Researcher: The target is a 4Fe-4S dicluster domain-containing protein from Bacillota.

Target sequence: MADKKKPVINYELCMACGICSGDCPLSCIVLRKTDIDSYQKAYPVLDEYYRCTGCTRCAKACPMEAIQMI

Starting antibody Fv, numbered sequentially along each chain: VH: QVQLVQSGAEVKKPGESLKISCKGSGYTFTRYFIGWVRQKPGKGLEWVGIIYPHNSATRYSPSFQGLVTFSADKSSSTAYLQWSSLQASDTAIYYCARLNTSYGRLAMDVWGQGTTVTVSS VL: QSVLTQPPSASGTPGQRVTISCSGGSSNIGSKKVNWYQQLPATAPKLLIYNNDQRSSGVSDRFSGSKSGTSASLAISGLQSVDEADYFCAALDRSLGGYLFGGGTKLTVL

A model of the two together, with the target as the first chain:
């Protein structure tokens, strides 16, 4: 059986739009303020790693193609 | 019918401000991104940037960063492109377009008719 | 540099097959999807091809797209006078963090 691939986010490309969090059917991606921009914008992070099924919806919805399934 | 309708042609002088509009209809406005594209007279297409009307998240092309501002009004299903100080080099047609992200399509599938902006002294 | 290069012009006669090339690099065409847009005279652009080779709704099967390495190609078979337009390739470029359009190709039907 192939291992499930998980989303990895390139924050240099990410526009902090949150569409990937909204598209996740299991709510695995949450929006958090981080040190990427000194806690100004809420960026997507994979919060529920083991709950993610690898469905690719987040990567397909990203307008900046910032998410790779690895 | 999904459509984007843009505001009418503008004739301005250098240094004046301008805000042009792009009204979406026939679809859920906040579910799609709006891209802006410039076309100077006789030239090709240039990507200006993109806005997500849901939360007003923006991404500007490096060539336009600091030169224009995007905004959106969810209640009127309208996106805006604005300049604080126009230059003659801003003379162009400006298009808005809907970015479709469904099923990984990632393409500008619906375009407005364009707004002609002329800046001359 | 992050540029999508197209020939500035192309031509053919009715019934012929014409191809329009789009040359880029690893930061764009080499790793990202290519879209093609048609712009008829004095009109807004129209999506023709998305995801390298998928036709947009209502687009004739005379139009096809392909991609190999860092280059993409639009082919038009059975050329018709109504195909006379400007054609633009487009792709995201990860080095710029934004979308690129090719310089455009003006197709003339002789």
């Amino acid at each position: 059986m192939a291992d499930k691939k998980k989303p990895v986010i390139n924050y240099e490309l990410c526009m902090a739009c949150g569409i990937c969090s909204g598209d996740c059917p299991l709510s695995c991606i949450v929006l958090r303020k981080t040190d990427i921009d000194s806690y100004q914008k809420a960026y997507p992070v994979l919060d529920e790693y083991y709950r993610c099924t690898g469905c690719t919806r987040c990567a397909k919805a990203c307008p900046m193609e910032a998410i790779q399934m690895i | 019918q999904v459509q984007l309708v843009q505001s009418g042609a503008e004739v301005k002088k250098p240094g004046e401000s301008l805000k042009i509009s792009c009204k979406g209809s026939g679809y859920t406005f906040t579910r799609y991104f709006i891209g802006w594209v410039r076309q100077k007279p006789g030239k090709g297409l240039e990507w200006v940037g993109i806005i997500y009307p849901h939360n007003s998240a923006t991404r500007y092309s490096p060539s336009f960063q600091g030169l224009v501002t995007f905004s959106a009004d969810k209640s009127s299903s309208t996106a805006y492109l604005q300049w604080s100080s126009l230059q003659a080099s801003d003379t162009a047609i400006y298009y808005c377009a809907r970015l479709n992200t469904s099923y990984g399509r990632l393409a500008m599938d619906v375009w407005g008719q364009g707004t002609t902006v002329t800046v001359s002294s | 540099q992050s540029v999508l290069t197209q020939p500035p012009s192309a031509s053919g006669t009715p019934g012929q097959r014409v191809t329009i090339s789009c040359s880029g690099g690893s930061s764009n065409i080499g790793s990202k999807k290519v879209n093609w847009y048609q712009q008829l005279p004095a009109t807004a652009p129209k999506l023709l091809i998305y995801n390298n080779d998928q036709r947009s709704s209502g687009v004739s099967d005379r139009f096809s797209g392909s991609k190999s390495g860092t280059s993409a190609s639009l082919a038009i078979s059975g050329l018709q006078s109504v195909d006379e337009a400007d054609y633009f390739c487009a792709a995201l470029d990860r080095s710029l963090g934004g979308y690129l359009f090719g310089g455009g190709t003006k197709l003339t039907v002789l």

Modeller: Every structure and binding outcome here is computed rather than measured.

Researcher: Would heavy-chain Phe33 to Tyr with light-chain Tyr99 to Arg be expected to raise or lower binding?

Modeller: Lower it sharply, most likely. In the template, our best design so far, Phe33 lies against target Met15, Cys17, Ile19 and Pro63, and Tyr99 hydrogen-bonds to Pro63's backbone. No reliable complex emerges. An added hydroxyl or charge may suit this nonpolar patch poorly.

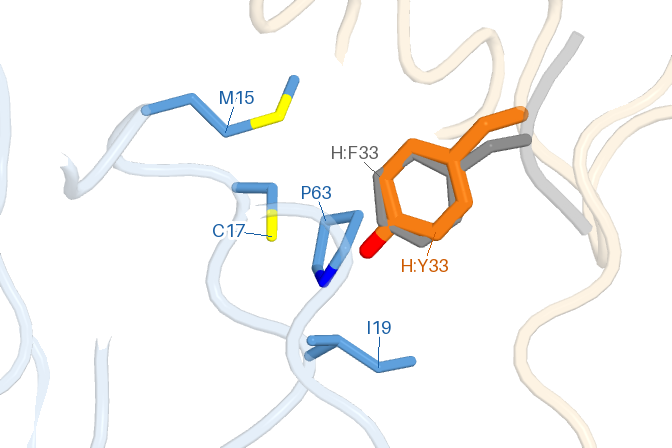
Heavy-chain Phe33 to Tyr, old side chain gray and new orange, with target Met15, Cys17, Ile19 and Pro63 in blue. The close-ups each come from a single predicted structure, whose polar contacts are dashed; some don't hold up in repeat predictions, and the text doesn't count them.

Researcher: Does heavy-chain Ala57 to Pro with light-chain Tyr99 to His gain binding?

Modeller: No, it is predicted to lose binding. Pro57 adds target Met15 to alanine's contact with Cys17, but the shorter His99 only grazes target Pro63. The lost hydrogen bond may outweigh the added packing.

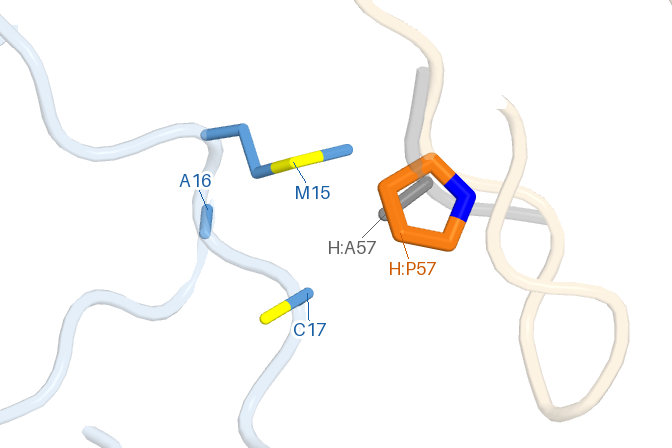
Heavy-chain Ala57 to Pro beside target Met15, Ala16 and Cys17.

Researcher: Where do heavy-chain Asn55 to Arg and Ala57 to Pro, with light-chain Lys33 to Phe and Tyr99 to Ser, stand against the template?

Modeller: Far behind, as modelled. Position 55's hydrogen bond moves from the backbone of target Cys17 to Ala16, while 57 and 33 change little. Ser99 loses target Pro63, and heavy-chain Leu106 leaves target Glu65. A new bond from heavy-chain Arg59 to target Cys14 apparently cannot compensate.

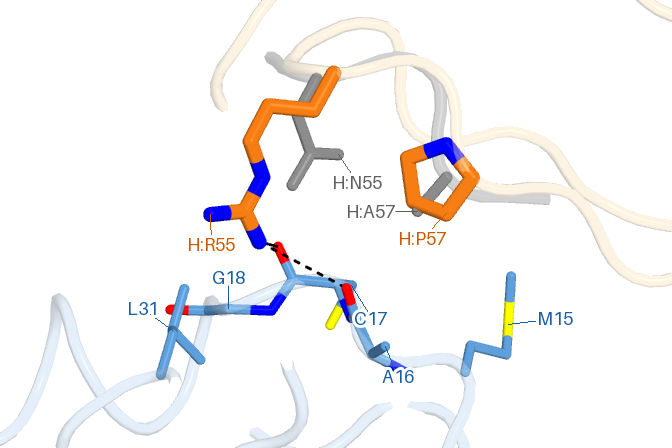
Heavy-chain Asn55 to Arg and Ala57 to Pro near target Met15, Ala16 and Cys17.

Researcher: Up, down or flat after light-chain Lys32 to Phe and Ser56 to Ala?

Modeller: Predicted about flat, so the template stays. Phe32 gives up lysine's salt bridge and hydrogen bond to target Glu65, but rests against both Glu65 and Leu13, perhaps an even trade. Position 56 stays clear of the target.

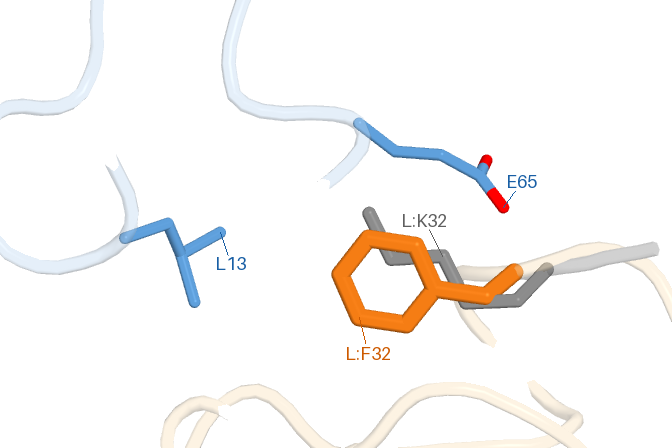
Light-chain Lys32 to Phe beside target Leu13 and Glu65.

Researcher: What should heavy-chain Phe33 to His, Tyr52 to Ser and Gly104 to Tyr, with light-chain Arg94 to Pro, do to binding?

Modeller: Lower it greatly, most likely. In the template, both aromatic rings cover target Cys17 and Ile19, Arg94 meets Leu13, and Gly104 skims Lys60. The variant finds no dependable placement. Smaller, more polar side chains plausibly cover that patch badly, though four replacements blur the cause.

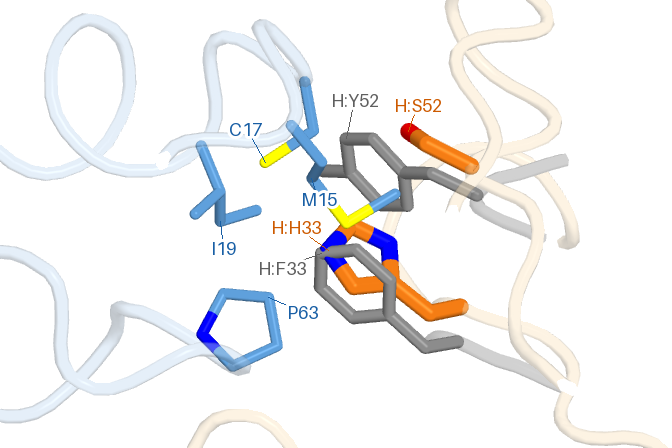
Heavy-chain Phe33 to His and Tyr52 to Ser near target Met15, Cys17, Ile19 and Pro63.

Researcher: Is there a gain from heavy-chain Phe33 to Ile and Tyr52 to His, with light-chain Lys33 to Arg and Leu92 to Ile?

Modeller: No, a large loss is predicted, with no trustworthy complex. Leu92 originally meets target Met64 and Glu65, which Lys33 brushes. Those two replacements are conservative, so I suspect the reshaped ring pair over target Cys17 and Ile19.

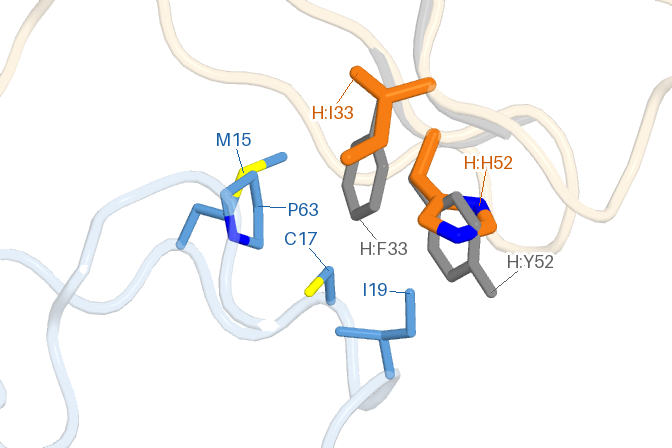
Heavy-chain Phe33 to Ile and Tyr52 to His, overlaid on the template's pose near target Met15, Cys17, Ile19 and Pro63.

Researcher: Where does heavy-chain Ile50 to Met with light-chain Lys32 to Asp stand?

Modeller: Far behind in the predictions, and its placement is uncertain. Ile50 fits against target Met15 and Pro63, where a longer side chain may crowd. Asp32 would put a negative charge beside target Glu65, turning attraction into likely repulsion.

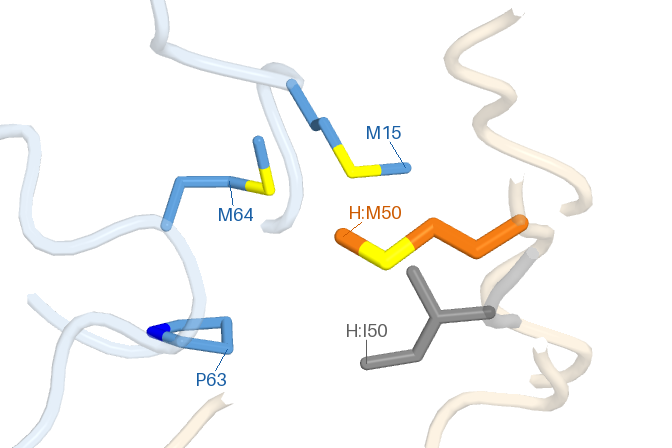
Heavy-chain Ile50 to Met near target Met15, Pro63 and Met64.

Researcher: Up, down or flat after heavy-chain Arg59 to Val and light-chain Leu92 to Val?

Modeller: Predicted far down, without a convincing complex. Arg59 hydrogen-bonds to the backbone of target Glu12 and Leu13 while lying along Leu13, Met15 and Met64. Valine lacks both that reach and those donors, and at 92 it may fall short of target Met64 and Glu65.

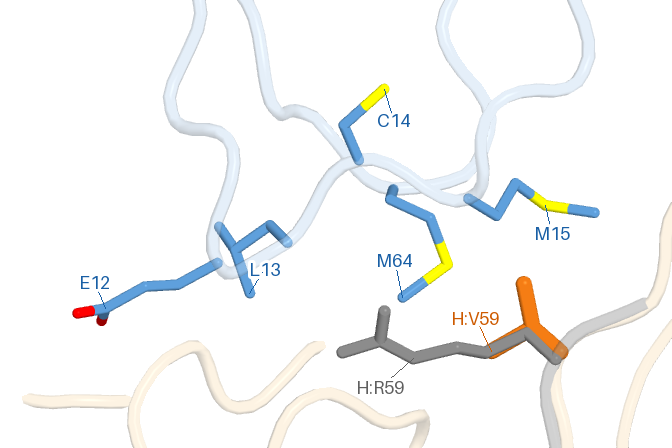
Heavy-chain Arg59 to Val, overlaid on the template's pose near target Glu12 through Met15 and Met64.

Researcher: Would heavy-chain Ile50 to Asp, Tyr52 to Asp and Gly104 to Tyr, with light-chain Tyr99 to Arg, raise or lower binding?

Modeller: Lower it steeply, most likely; no clear arrangement forms. Three charges replace side chains that meet target Met15, Cys17, Ile19 and Pro63, and burying charge is generally costly. What Tyr104 does near target Lys60 is unresolved.

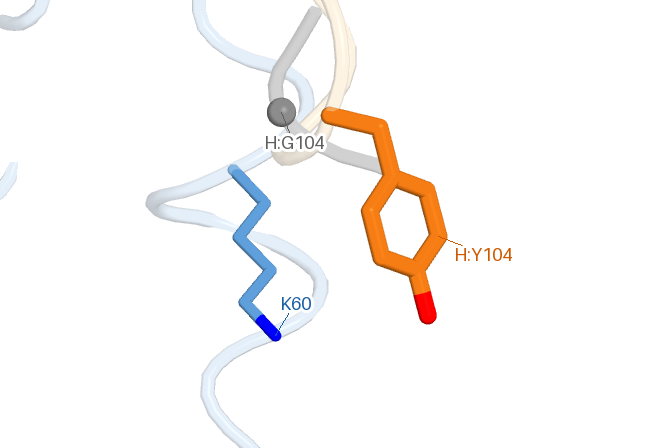
Heavy-chain Gly104 to Tyr, overlaid on the template's pose near target Lys60.

Researcher: Do heavy-chain Ala57 to Pro and Leu99 to Lys, with light-chain Leu92 to Ile and Gly97 to Pro, gain binding?

Modeller: Yes, a gain is predicted, and all four enter the template. Lys99 keeps leucine's packing against target Pro63 and adds a hydrogen bond to its backbone, while light-chain Tyr99 loses its own. Ile92 and Pro97 both settle against target Leu13, and Pro57 adds Ala16. Heavy-chain Arg59 gains a bond to target Cys14, and light-chain Lys33 bonds through its backbone to target Glu65. No single replacement can claim the credit.

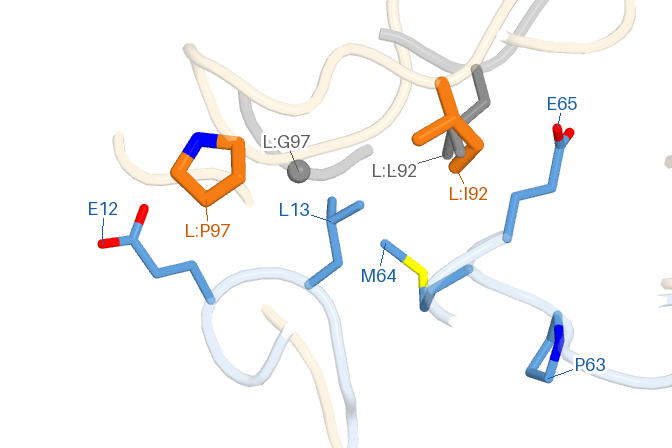
Light-chain Leu92 to Ile and Gly97 to Pro near target Leu13, Met64 and Glu65.

Researcher: Where do light-chain Lys32 to Phe and Gly98 to Arg stand against this template?

Modeller: Behind it, as modelled. Phe32 again trades a hydrogen bond to target Glu65 for contact with Leu13, which Arg98 hardly reaches. Heavy-chain Arg59 loses its bond to target Cys14, and light-chain Arg94 leaves Leu13, suggesting the added bulk disturbs neighbours.

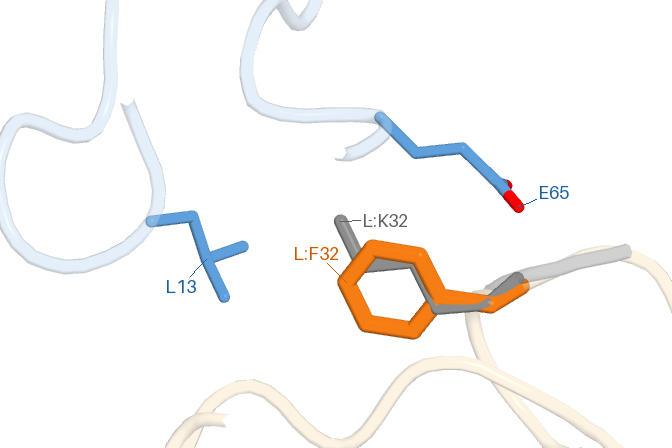
Light-chain Lys32 to Phe next to target Leu13 and Glu65.

Researcher: Up, down or flat after light-chain Lys32 to Phe and Lys33 to Ser?

Modeller: Predicted down. Phe32 makes the same trade, while Ser33 keeps the backbone bond to target Glu65 and swaps packing for another hydrogen bond. The contacts don't clearly explain the drop, though removing two positive charges near a glutamate may matter.

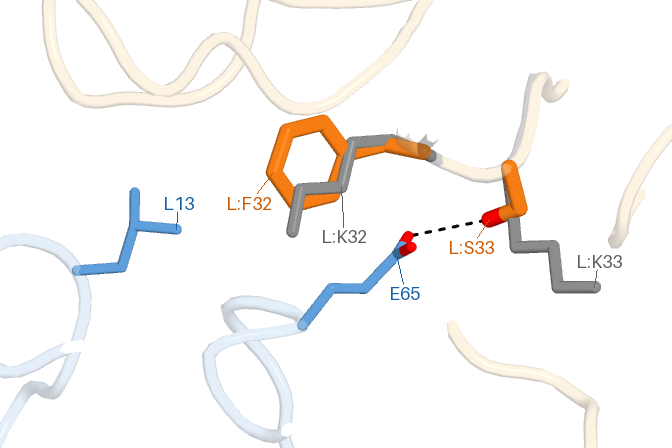
Light-chain Lys32 to Phe and Lys33 to Ser beside target Leu13 and Glu65.

Researcher: What should heavy-chain Lys99 to Leu with light-chain Ser95 to Ile do to binding?

Modeller: Lower it substantially, most likely. Leu99 cannot donate lysine's hydrogen bond and scarcely meets target Pro63. Heavy-chain Tyr52 and Pro57 lose target Cys17 and Ala16 respectively, although heavy-chain Arg105 picks up target Lys60 and Glu65. Position 95 has no stable contact either way, so losing lysine is the likelier cause.

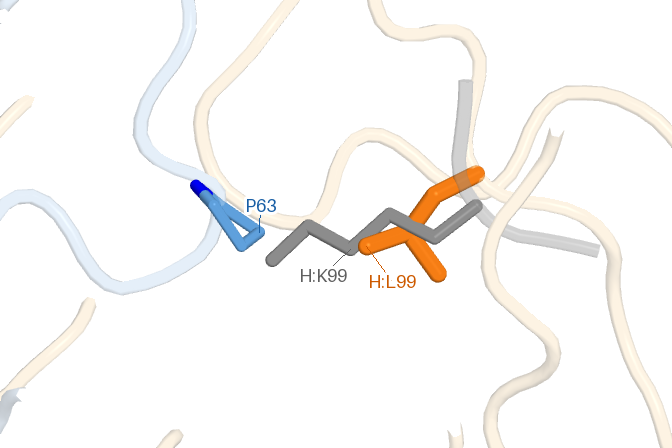
Heavy-chain Lys99 to Leu beside target Pro63.

Researcher: Is heavy-chain Tyr103 to Asp with light-chain Ile92 to Asp a gain?

Modeller: No, the expected loss is large, and the complex is poorly defined. Tyr103 only skirts target Lys60, but Ile92 nestles among Leu13, Met64 and Glu65. Aspartate there would face two hydrophobic side chains and a like charge, a plausible mismatch.

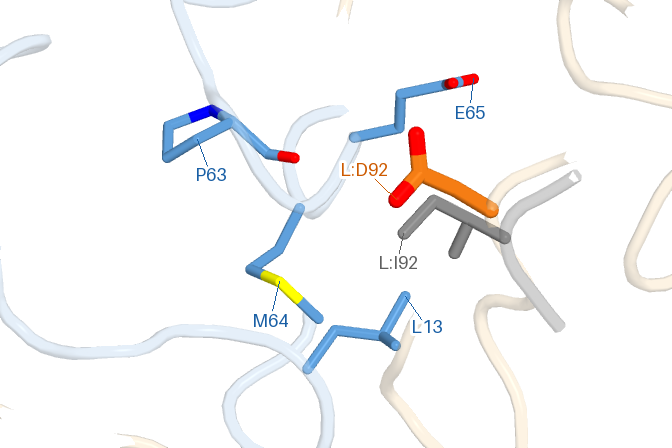
Light-chain Ile92 to Asp, overlaid on the template's pose near target Leu13, Pro63, Met64 and Glu65.

Researcher: Where do heavy-chain Tyr52 to Phe and Pro57 to Ala stand?

Modeller: Ahead in the predictions, and both carry forward. Tyr52 meets only target Cys17 in the template, whereas Phe52 also reaches Ile19, perhaps fitting better without the hydroxyl. The restored Ala57 keeps target Cys17 and gives up Ala16, so proline seems dispensable.

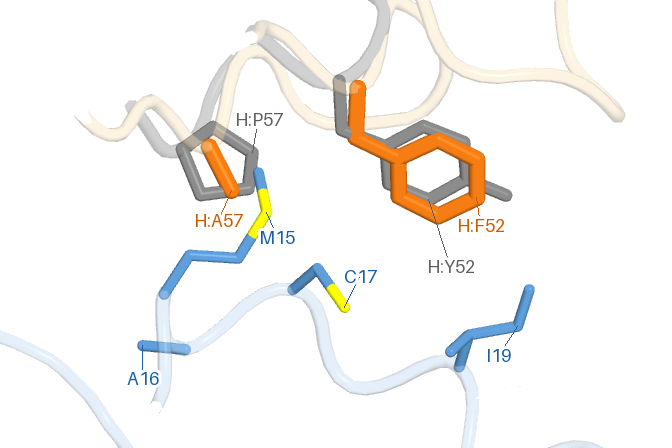
Heavy-chain Tyr52 to Phe and Pro57 to Ala near target Met15, Ala16, Cys17 and Ile19.

Researcher: Up, down or flat after heavy-chain Thr58 to Leu and light-chain Asp93 to Gln?

Modeller: Predicted far down. Before and after, position 58 just brushes target Met15 and Lys41, and 93 brushes Leu13. Yet heavy-chain Arg59 loses its hydrogen bond to target Leu13 and its packing with Leu13 and Met15. These peripheral residues may help position it.

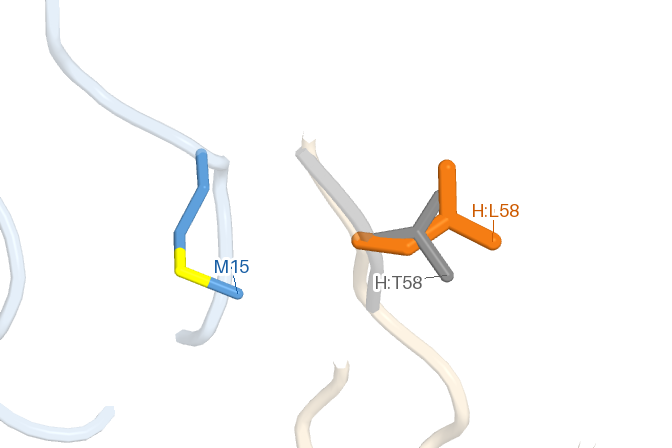
Heavy-chain Thr58 to Leu near target Met15.

Researcher: Which design comes out best overall?

Modeller: The one carrying heavy-chain Tyr52 to Phe and Leu99 to Lys, with light-chain Leu92 to Ile and Gly97 to Pro. Its interface is confidently modelled, and it is predicted to bind far better than the start.

Its sequence: VH: QVQLVQSGAEVKKPGESLKISCKGSGYTFTRYFIGWVRQKPGKGLEWVGIIFPHNSATRYSPSFQGLVTFSADKSSSTAYLQWSSLQASDTAIYYCARKNTSYGRLAMDVWGQGTTVTVSS VL: QSVLTQPPSASGTPGQRVTISCSGGSSNIGSKKVNWYQQLPATAPKLLIYNNDQRSSGVSDRFSGSKSGTSASLAISGLQSVDEADYFCAAIDRSLPGYLFGGGTKLTVL

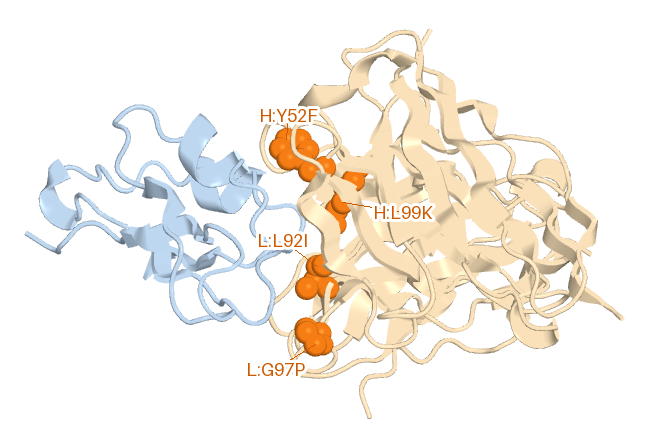
The final complex, target pale blue and binder pale orange, with side chains that differ from the start as orange spheres.

Researcher: What does this target want from a binder?

Modeller: The predictions favor nonpolar cover for target Met15, Cys17, Ile19 and Pro63, supplied by phenylalanines at heavy-chain 33 and 52 and isoleucine at 50. They favor hydrogen-bond donors for the target's backbone: heavy-chain Arg59 to Glu12, Leu13 and Cys14, Asn55 to Cys17, and Lys99 to Pro63. In the light chain, they favor isoleucine at 92 against target Leu13 and Met64, and lysines at 32 and 33 beside target Glu65.

Since every step combines replacements, individual preferences remain inferences. The predictions argue against acidic residues facing the nonpolar patch or target Glu65, against shrinking the aromatic pair, and against replacing light-chain Tyr99. They also discourage shortening heavy-chain Arg59 or disturbing the residues around it.